# Mutations at an antibody–recombinase interface

Target, a Planctomycetia recombinase (possibly one domain of it): MSLKVVLTHLAEYDLMNAGDWYQERAGGGFKFASRVREALEQVGAMPEIHPVVHADVRRGRIRGYPYLFYYRVRTDRVEVIAILHGRRSDDAWEARL

Starting antibody Fv, numbered sequentially along each chain: VH: QVQLVESGGGLIQPGGSLRLSCAASGFPLGLYFMSWVRQAPGKGLEWVSVILLLGRTHYADSVKGRFTISRDNSKNTLYLQMNSLRAEDTAVYYCARTSKGSLSYAYWGQGTLVTVSS VL: QSALTQPPSASGSPGQSVTISCTGTSSDVGRLAGVSWYQQHPGKAPKLMIYEVSKRPSGVPDRFSGSKSGNTASLTVSGLQAEDEADYYCSSRLGDSPRLVFGGGTKLTVL

Co-folded model of the target and the binder:
Amino acid sequence: MSLKVVLTHLAEYDLMNAGDWYQERAGGGFKFASRVREALEQVGAMPEIHPVVHADVRRGRIRGYPYLFYYRVRTDRVEVIAILHGRRSDDAWEARL
Amino acid sequence: QVQLVESGGGLIQPGGSLRLSCAASGFPLGLYFMSWVRQAPGKGLEWVSVILLLGRTHYADSVKGRFTISRDNSKNTLYLQMNSLRAEDTAVYYCARTSKGSLSYAYWGQGTLVTVSS
Amino acid sequence: QSALTQPPSASGSPGQSVTISCTGTSSDVGRLAGVSWYQQHPGKAPKLMIYEVSKRPSGVPDRFSGSKSGNTASLTVSGLQAEDEADYYCSSRLGDSPRLVFGGGTKLTVL
Repeated sequence: MSLKVVLTHLAEYDLMNAGDWYQERAGGGFKFASRVREALEQVGAMPEIHPVVHADVRRGRIRGYPYLFYYRVRTDRVEVIAILHGRRSDDAWEARL
Repeated sequence: QVQLVESGGGLIQPGGSLRLSCAASGFPLGLYFMSWVRQAPGKGLEWVSVILLLGRTHYADSVKGRFTISRDNSKNTLYLQMNSLRAEDTAVYYCARTSKGSLSYAYWGQGTLVTVSS
Repeated sequence: QSALTQPPSASGSPGQSVTISCTGTSSDVGRLAGVSWYQQHPGKAPKLMIYEVSKRPSGVPDRFSGSKSGNTASLTVSGLQAEDEADYYCSSRLGDSPRLVFGGGTKLTVL
């Protein structure tokens, strides 16, 4: 049984901004969103597949893109707190804790 | 150029159902937060519902369980299915798209009037 | 009752300045993160004037400014012109969710 995957408000925002950026560059916004969906489905099925990088926060990659996502495993759900370009510093998502 | 055009409003009796449509052009609707906002005659704005990129939805308490927001990305169209309509649902219904940054809505349609009356 | 409180009306003479307040009255909106302001002329759709407290969209004149102090956000309209006569609504996020709440609106009259 997989856990429900939810995005925080700020993570939903990260996703919209990144999708918009790829869409403006070559119409690739839906392809990016589909790779995010793939990554979220994986962590819903296997919440502990990615290593912990800080306290209870785990980090995965969006396949084929220079984006990382950060999440925490809760009792009833996986909570994604950020979806950020890999060149961003750690304080971009740590400030959300 | 971003454009939003609502349709499907009209006169309906209490307890009835109606489906609103919002045709979008100039952008792919499925990549943005899309909302319905309503305004009763002579009253203020009331947020109704939002659909997010991955399909998650949220509703105002006043409509939860009666209204369903949805979209069809292939038709670039947003919908609001309204069931169990009440007199207090009488309003102009706007669809709106977020701007970059926050829950702010820079793009609005002209609105479509829904009147719920015996 | 809205969790965002605005005065029902405000007025000023041409060339003057007017400030419209928007006060968060519950824990769900008390931080006023990302407050936006909308202008609405009769029979028209709302127009976004200010977002993220103080930012202006392209095409909005700099005589419209926004600020926040504590649990109160403010829209200031300087150099009032006849076309500024309209209804003005603030909005904010409800809690940590993509749900939105609007203030009750302020009718601005240019005398």

All structures and binding effects described here are inferred by computation, not measured.

## CDR-H1 and the CDR3 loops

Heavy-chain K100Q with light-chain D96W gives a large predicted loss. K100 in CDR-H3 and D96 in CDR-L3 only graze target N17 and H9, respectively. The mutant cannot be placed confidently, which such light contacts do not explain.

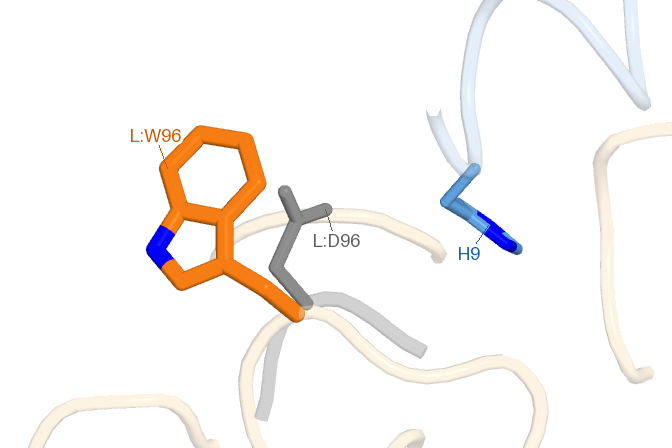
Light-chain D96W, overlaid on the baseline pose, with target H9 (old side chain gray, new orange, target blue). The close-ups each come from a single predicted structure, whose polar contacts are dashed; the description keeps to bonds found in a majority of the models.

Heavy-chain L31E and L103T also bring a large predicted loss. L31 in CDR-H1 packs against target Q23, G29 and F30, while L103 in CDR-H3 brushes target Y13. No reliable pose emerges, possibly because a carboxylate suits the largely nonpolar L31 site poorly.

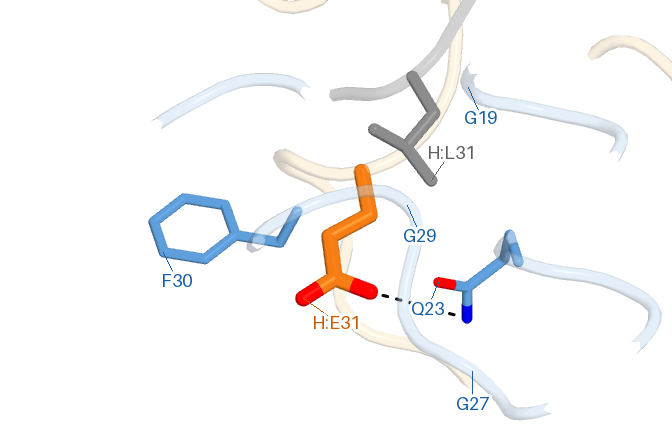
Heavy-chain L31E with target Q23, G29 and F30.

For heavy-chain K100L with S102F, the predicted loss is large. These CDR-H3 residues lightly touch target N17 and Y13, and their hydrophobic replacements leave the pose uncertain. Two mutants lacking K100 have now fared badly, though neither isolates it.

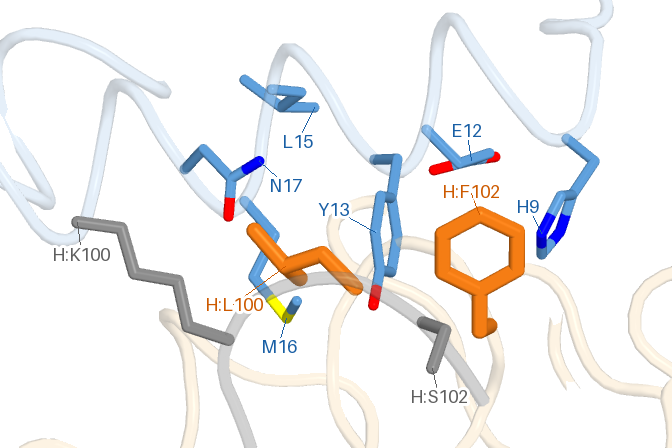
Heavy-chain K100L and S102F, overlaid on the baseline pose, with target Y13, M16 and N17.

Heavy-chain G30A and L31M produce a large predicted loss. A30 loses glycine's faint contact with target F30, and M31 merely skims target M16, G19 and G29. Heavy-chain L54 also leaves target L15, and light-chain R93 leaves H9. Despite new backbone hydrogen bonds elsewhere, the antibody appears less well seated.

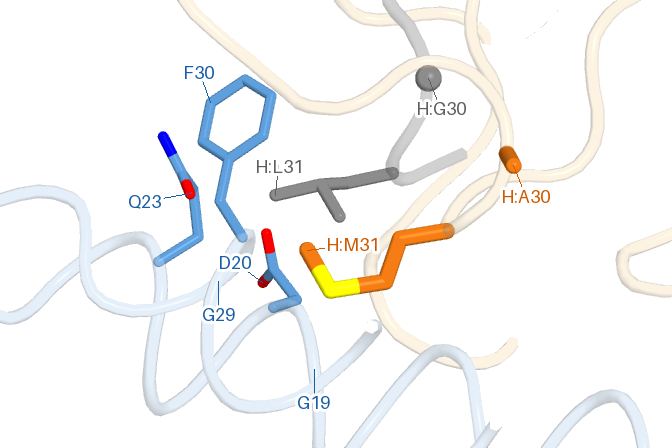
Heavy-chain G30A and L31M with target G19, Q23, G29 and F30.

Heavy-chain Y32R and T98E yield a predicted gain and become the baseline. In CDR-H1, tyrosine's packing on target M16 and D20 and its hydrogen bond to D20 give way to an arginine salt bridge with D20. In CDR-H3, T98 barely reaches target M16, whereas E98 packs against and hydrogen-bonds to target Y13. Either new polar pairing could be responsible.

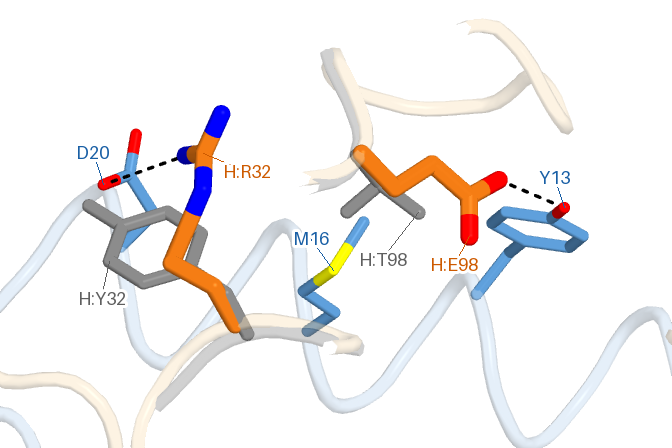
Heavy-chain Y32R and T98E with target Y13, M16 and D20.

## The heavy-chain loops along the target helices

Heavy-chain L53P with S99D incurs a large predicted loss. L53 in CDR-H2 packs on target L15 and M16, which proline only brushes. D99 loses serine's slight contact with M16, and the baseline's salt bridge from heavy-chain K100 to target D20 disappears. Both hydrophobic packing and charge pairing seem to suffer.

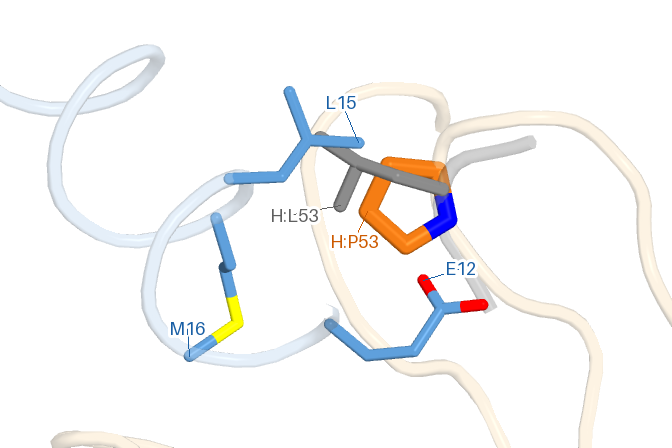
Heavy-chain L53P with target E12, L15 and M16.

A predicted loss follows heavy-chain P28S with G101D. P28 in CDR-H1 rests on target Q23 and F30, but serine retains only F30. In CDR-H3, G101 grazes target Y13, M16 and N17, and aspartate only N17. Reduced contact at either site may contribute.

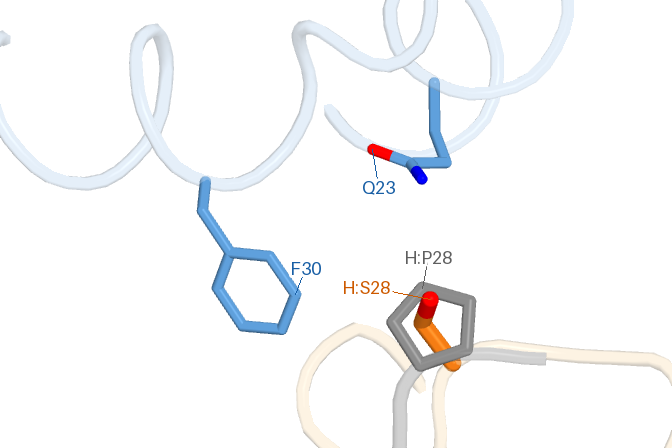
Heavy-chain P28S with target Q23 and F30.

Heavy-chain L31G with light-chain R93K causes a large predicted loss. Glycine removes the side chain that covers target Q23, G29 and F30, while lysine replaces a CDR-L3 arginine that packs on and hydrogen-bonds to target H9. With both altered, the complex has no dependable pose.

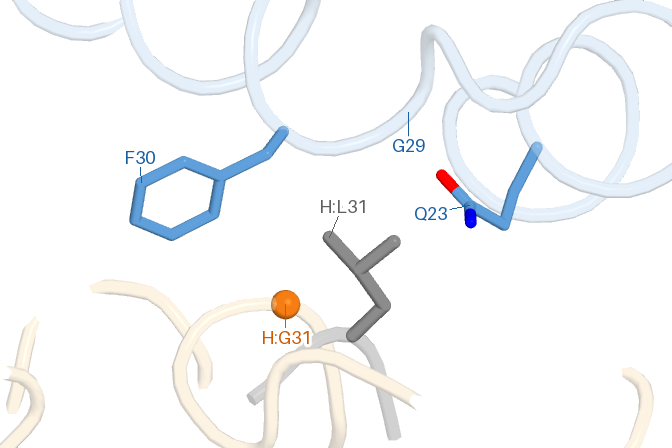
Heavy-chain L31G with target Q23, G29 and F30.

Heavy-chain E98Y and G101F leave predicted binding essentially unchanged, and the baseline stays. Y98 gives up glutamate's hydrogen bond and packing with target Y13, while F101 packs on target N17, which glycine only grazes. The two effects may cancel.

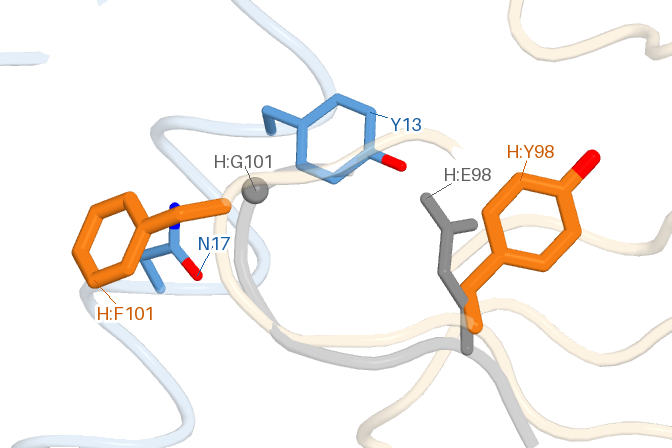
Heavy-chain E98Y and G101F with target Y13 and N17.

With heavy-chain P28T and L52T comes a large predicted loss. T28 keeps proline's partners, target Q23 and F30, but the shorter T52 in CDR-H2 loses most of leucine's packing on target E12. Heavy-chain F33 also leaves target Y13. Looser packing here may outweigh a new hydrogen bond from heavy-chain R56 to the target V5 backbone.

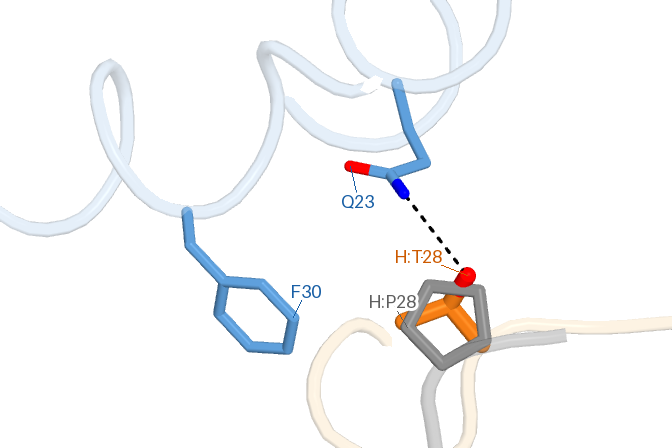
Heavy-chain P28T with target Q23 and F30.

## CDR-L3 and the heavy-chain contacts

Heavy-chain L53W with light-chain P98T results in a large predicted loss. Tryptophan keeps target L15 and M16 and adds G19, F32 and A33. T98 in CDR-L3 packs on target H9, which proline scarcely touches, and heavy-chain R56 gains a salt bridge to target E12. These added contacts do not explain the result, although the bulky indole might strain the fit.

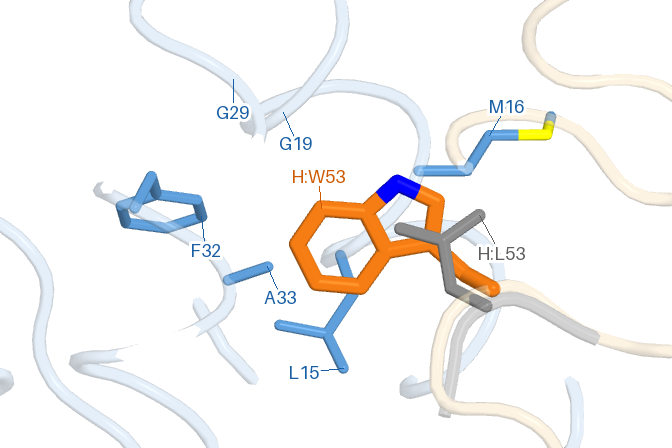
Heavy-chain L53W with target L15, M16, G19, F32 and A33.

Heavy-chain S102Y and light-chain S97V make no appreciable predicted difference and are not retained. Y102 packs on target H9 and Y13, where serine only grazes Y13, while V97 loses a marginal contact with H9. An aromatic ring seems tolerable at heavy-chain 102, without evident benefit.

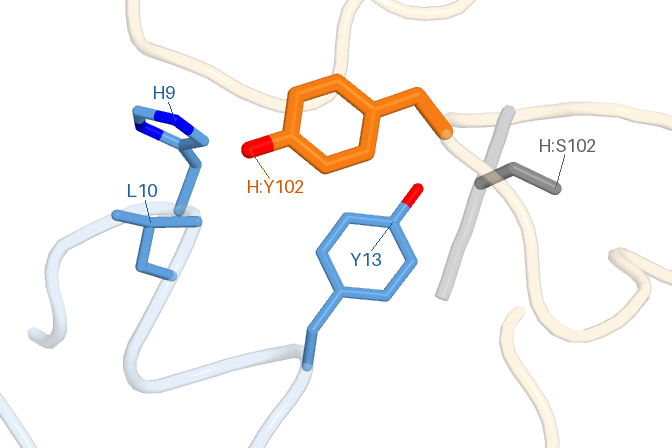
Heavy-chain S102Y with target H9, L10 and Y13.

Combining heavy-chain R32I with light-chain R93K gives a large predicted loss. Isoleucine packs on target M16 but cannot form the salt bridge to D20. Lysine hydrogen-bonds to target Y13 and abandons H9, so preserving the charge does not preserve arginine's contacts. Either change could be costly.

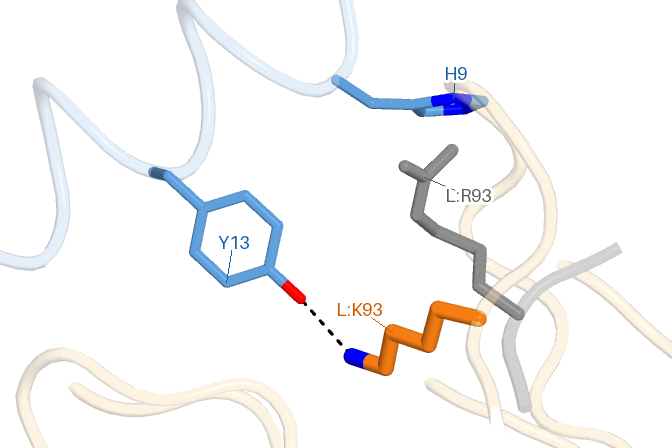
Light-chain R93K with target H9 and Y13.

Heavy-chain P28S and F33Y show a large predicted loss. Serine again lets go of target Q23. In CDR-H1, Y33 keeps phenylalanine's packing on target E12 and M16 but loses Y13, although heavy-chain L54 gains target A33. The drop exceeds that of the other P28S mutant, hinting that the added hydroxyl fits poorly.

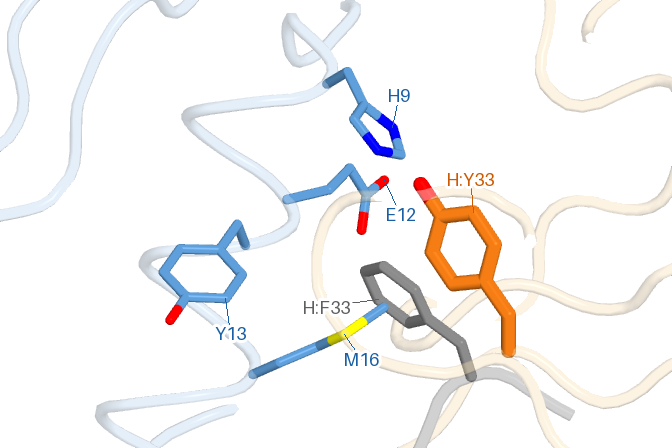
Heavy-chain F33Y with target E12, Y13 and M16.

Heavy-chain P28K and light-chain P98F give a predicted gain, and both enter the baseline. K28 packs on target Q23 and F30 as proline does, presumably through its aliphatic stem. F98 expands a faint touch on target H9 into packing on H9, E12 and Y13. That aromatic coverage is a plausible cause, but it is not tested alone.

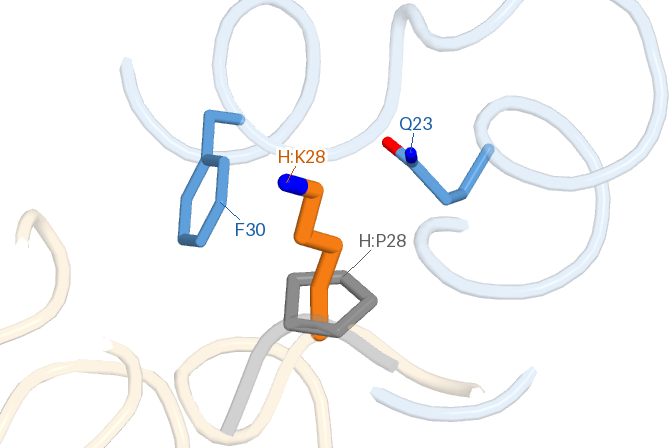
Heavy-chain P28K with target Q23 and F30.

Heavy-chain L31Q with S102K leads to a large predicted loss. Glutamine keeps leucine's three partners and adds a hydrogen bond to target Q23. K102 loses the backbone hydrogen bond that serine makes to target Y13 in this baseline. That lost bond, or the cost of burying a polar amide at position 31, may be responsible.

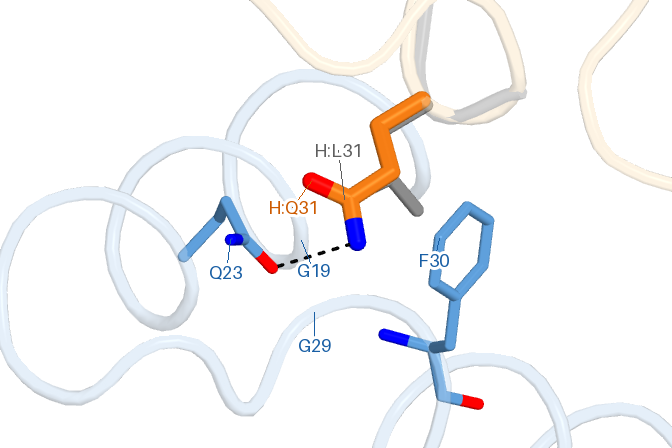
Heavy-chain L31Q with target Q23, G29 and F30.

## The interface as a whole

The best design carries heavy-chain P28K, Y32R and T98E and light-chain P98F. It shows a large predicted gain over the start, with a confidently modelled interface.

Its sequence is: VH: QVQLVESGGGLIQPGGSLRLSCAASGFKLGLRFMSWVRQAPGKGLEWVSVILLLGRTHYADSVKGRFTISRDNSKNTLYLQMNSLRAEDTAVYYCARESKGSLSYAYWGQGTLVTVSS VL: QSALTQPPSASGSPGQSVTISCTGTSSDVGRLAGVSWYQQHPGKAPKLMIYEVSKRPSGVPDRFSGSKSGNTASLTVSGLQAEDEADYYCSSRLGDSFRLVFGGGTKLTVL

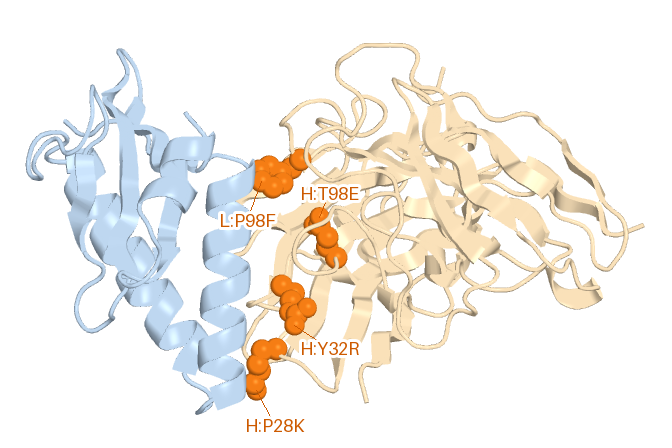
The final complex, with the target pale blue, the antibody pale orange and side chains differing from the start as orange spheres.

Because every mutant carries two mutations, single-position preferences remain inferences. The predictions favor nonpolar packing along the target helices: heavy-chain L31 on target Q23, G29 and F30, F33 on E12, Y13 and M16, L52 on E12, and L53 and L54 around L15. Heavy-chain 28 appears to need enough side chain to reach both target Q23 and F30, as lysine does.

They also favor positive charge opposite the target's acids, with heavy-chain R32 and K100 at D20 and R56 at E12. Target H9 and Y13 suit a mixture of aromatic packing from light-chain F98 and hydrogen bonds from light-chain R93, heavy-chain E98 and the heavy-chain S102 backbone.

The predictions argue against replacing heavy-chain L31, shrinking L52, putting proline or tryptophan at 53, adding a hydroxyl to F33, or removing the charges at 32 and 100. Lysine appears a poor substitute for light-chain R93, and extra contacts alone do not ensure a predicted gain.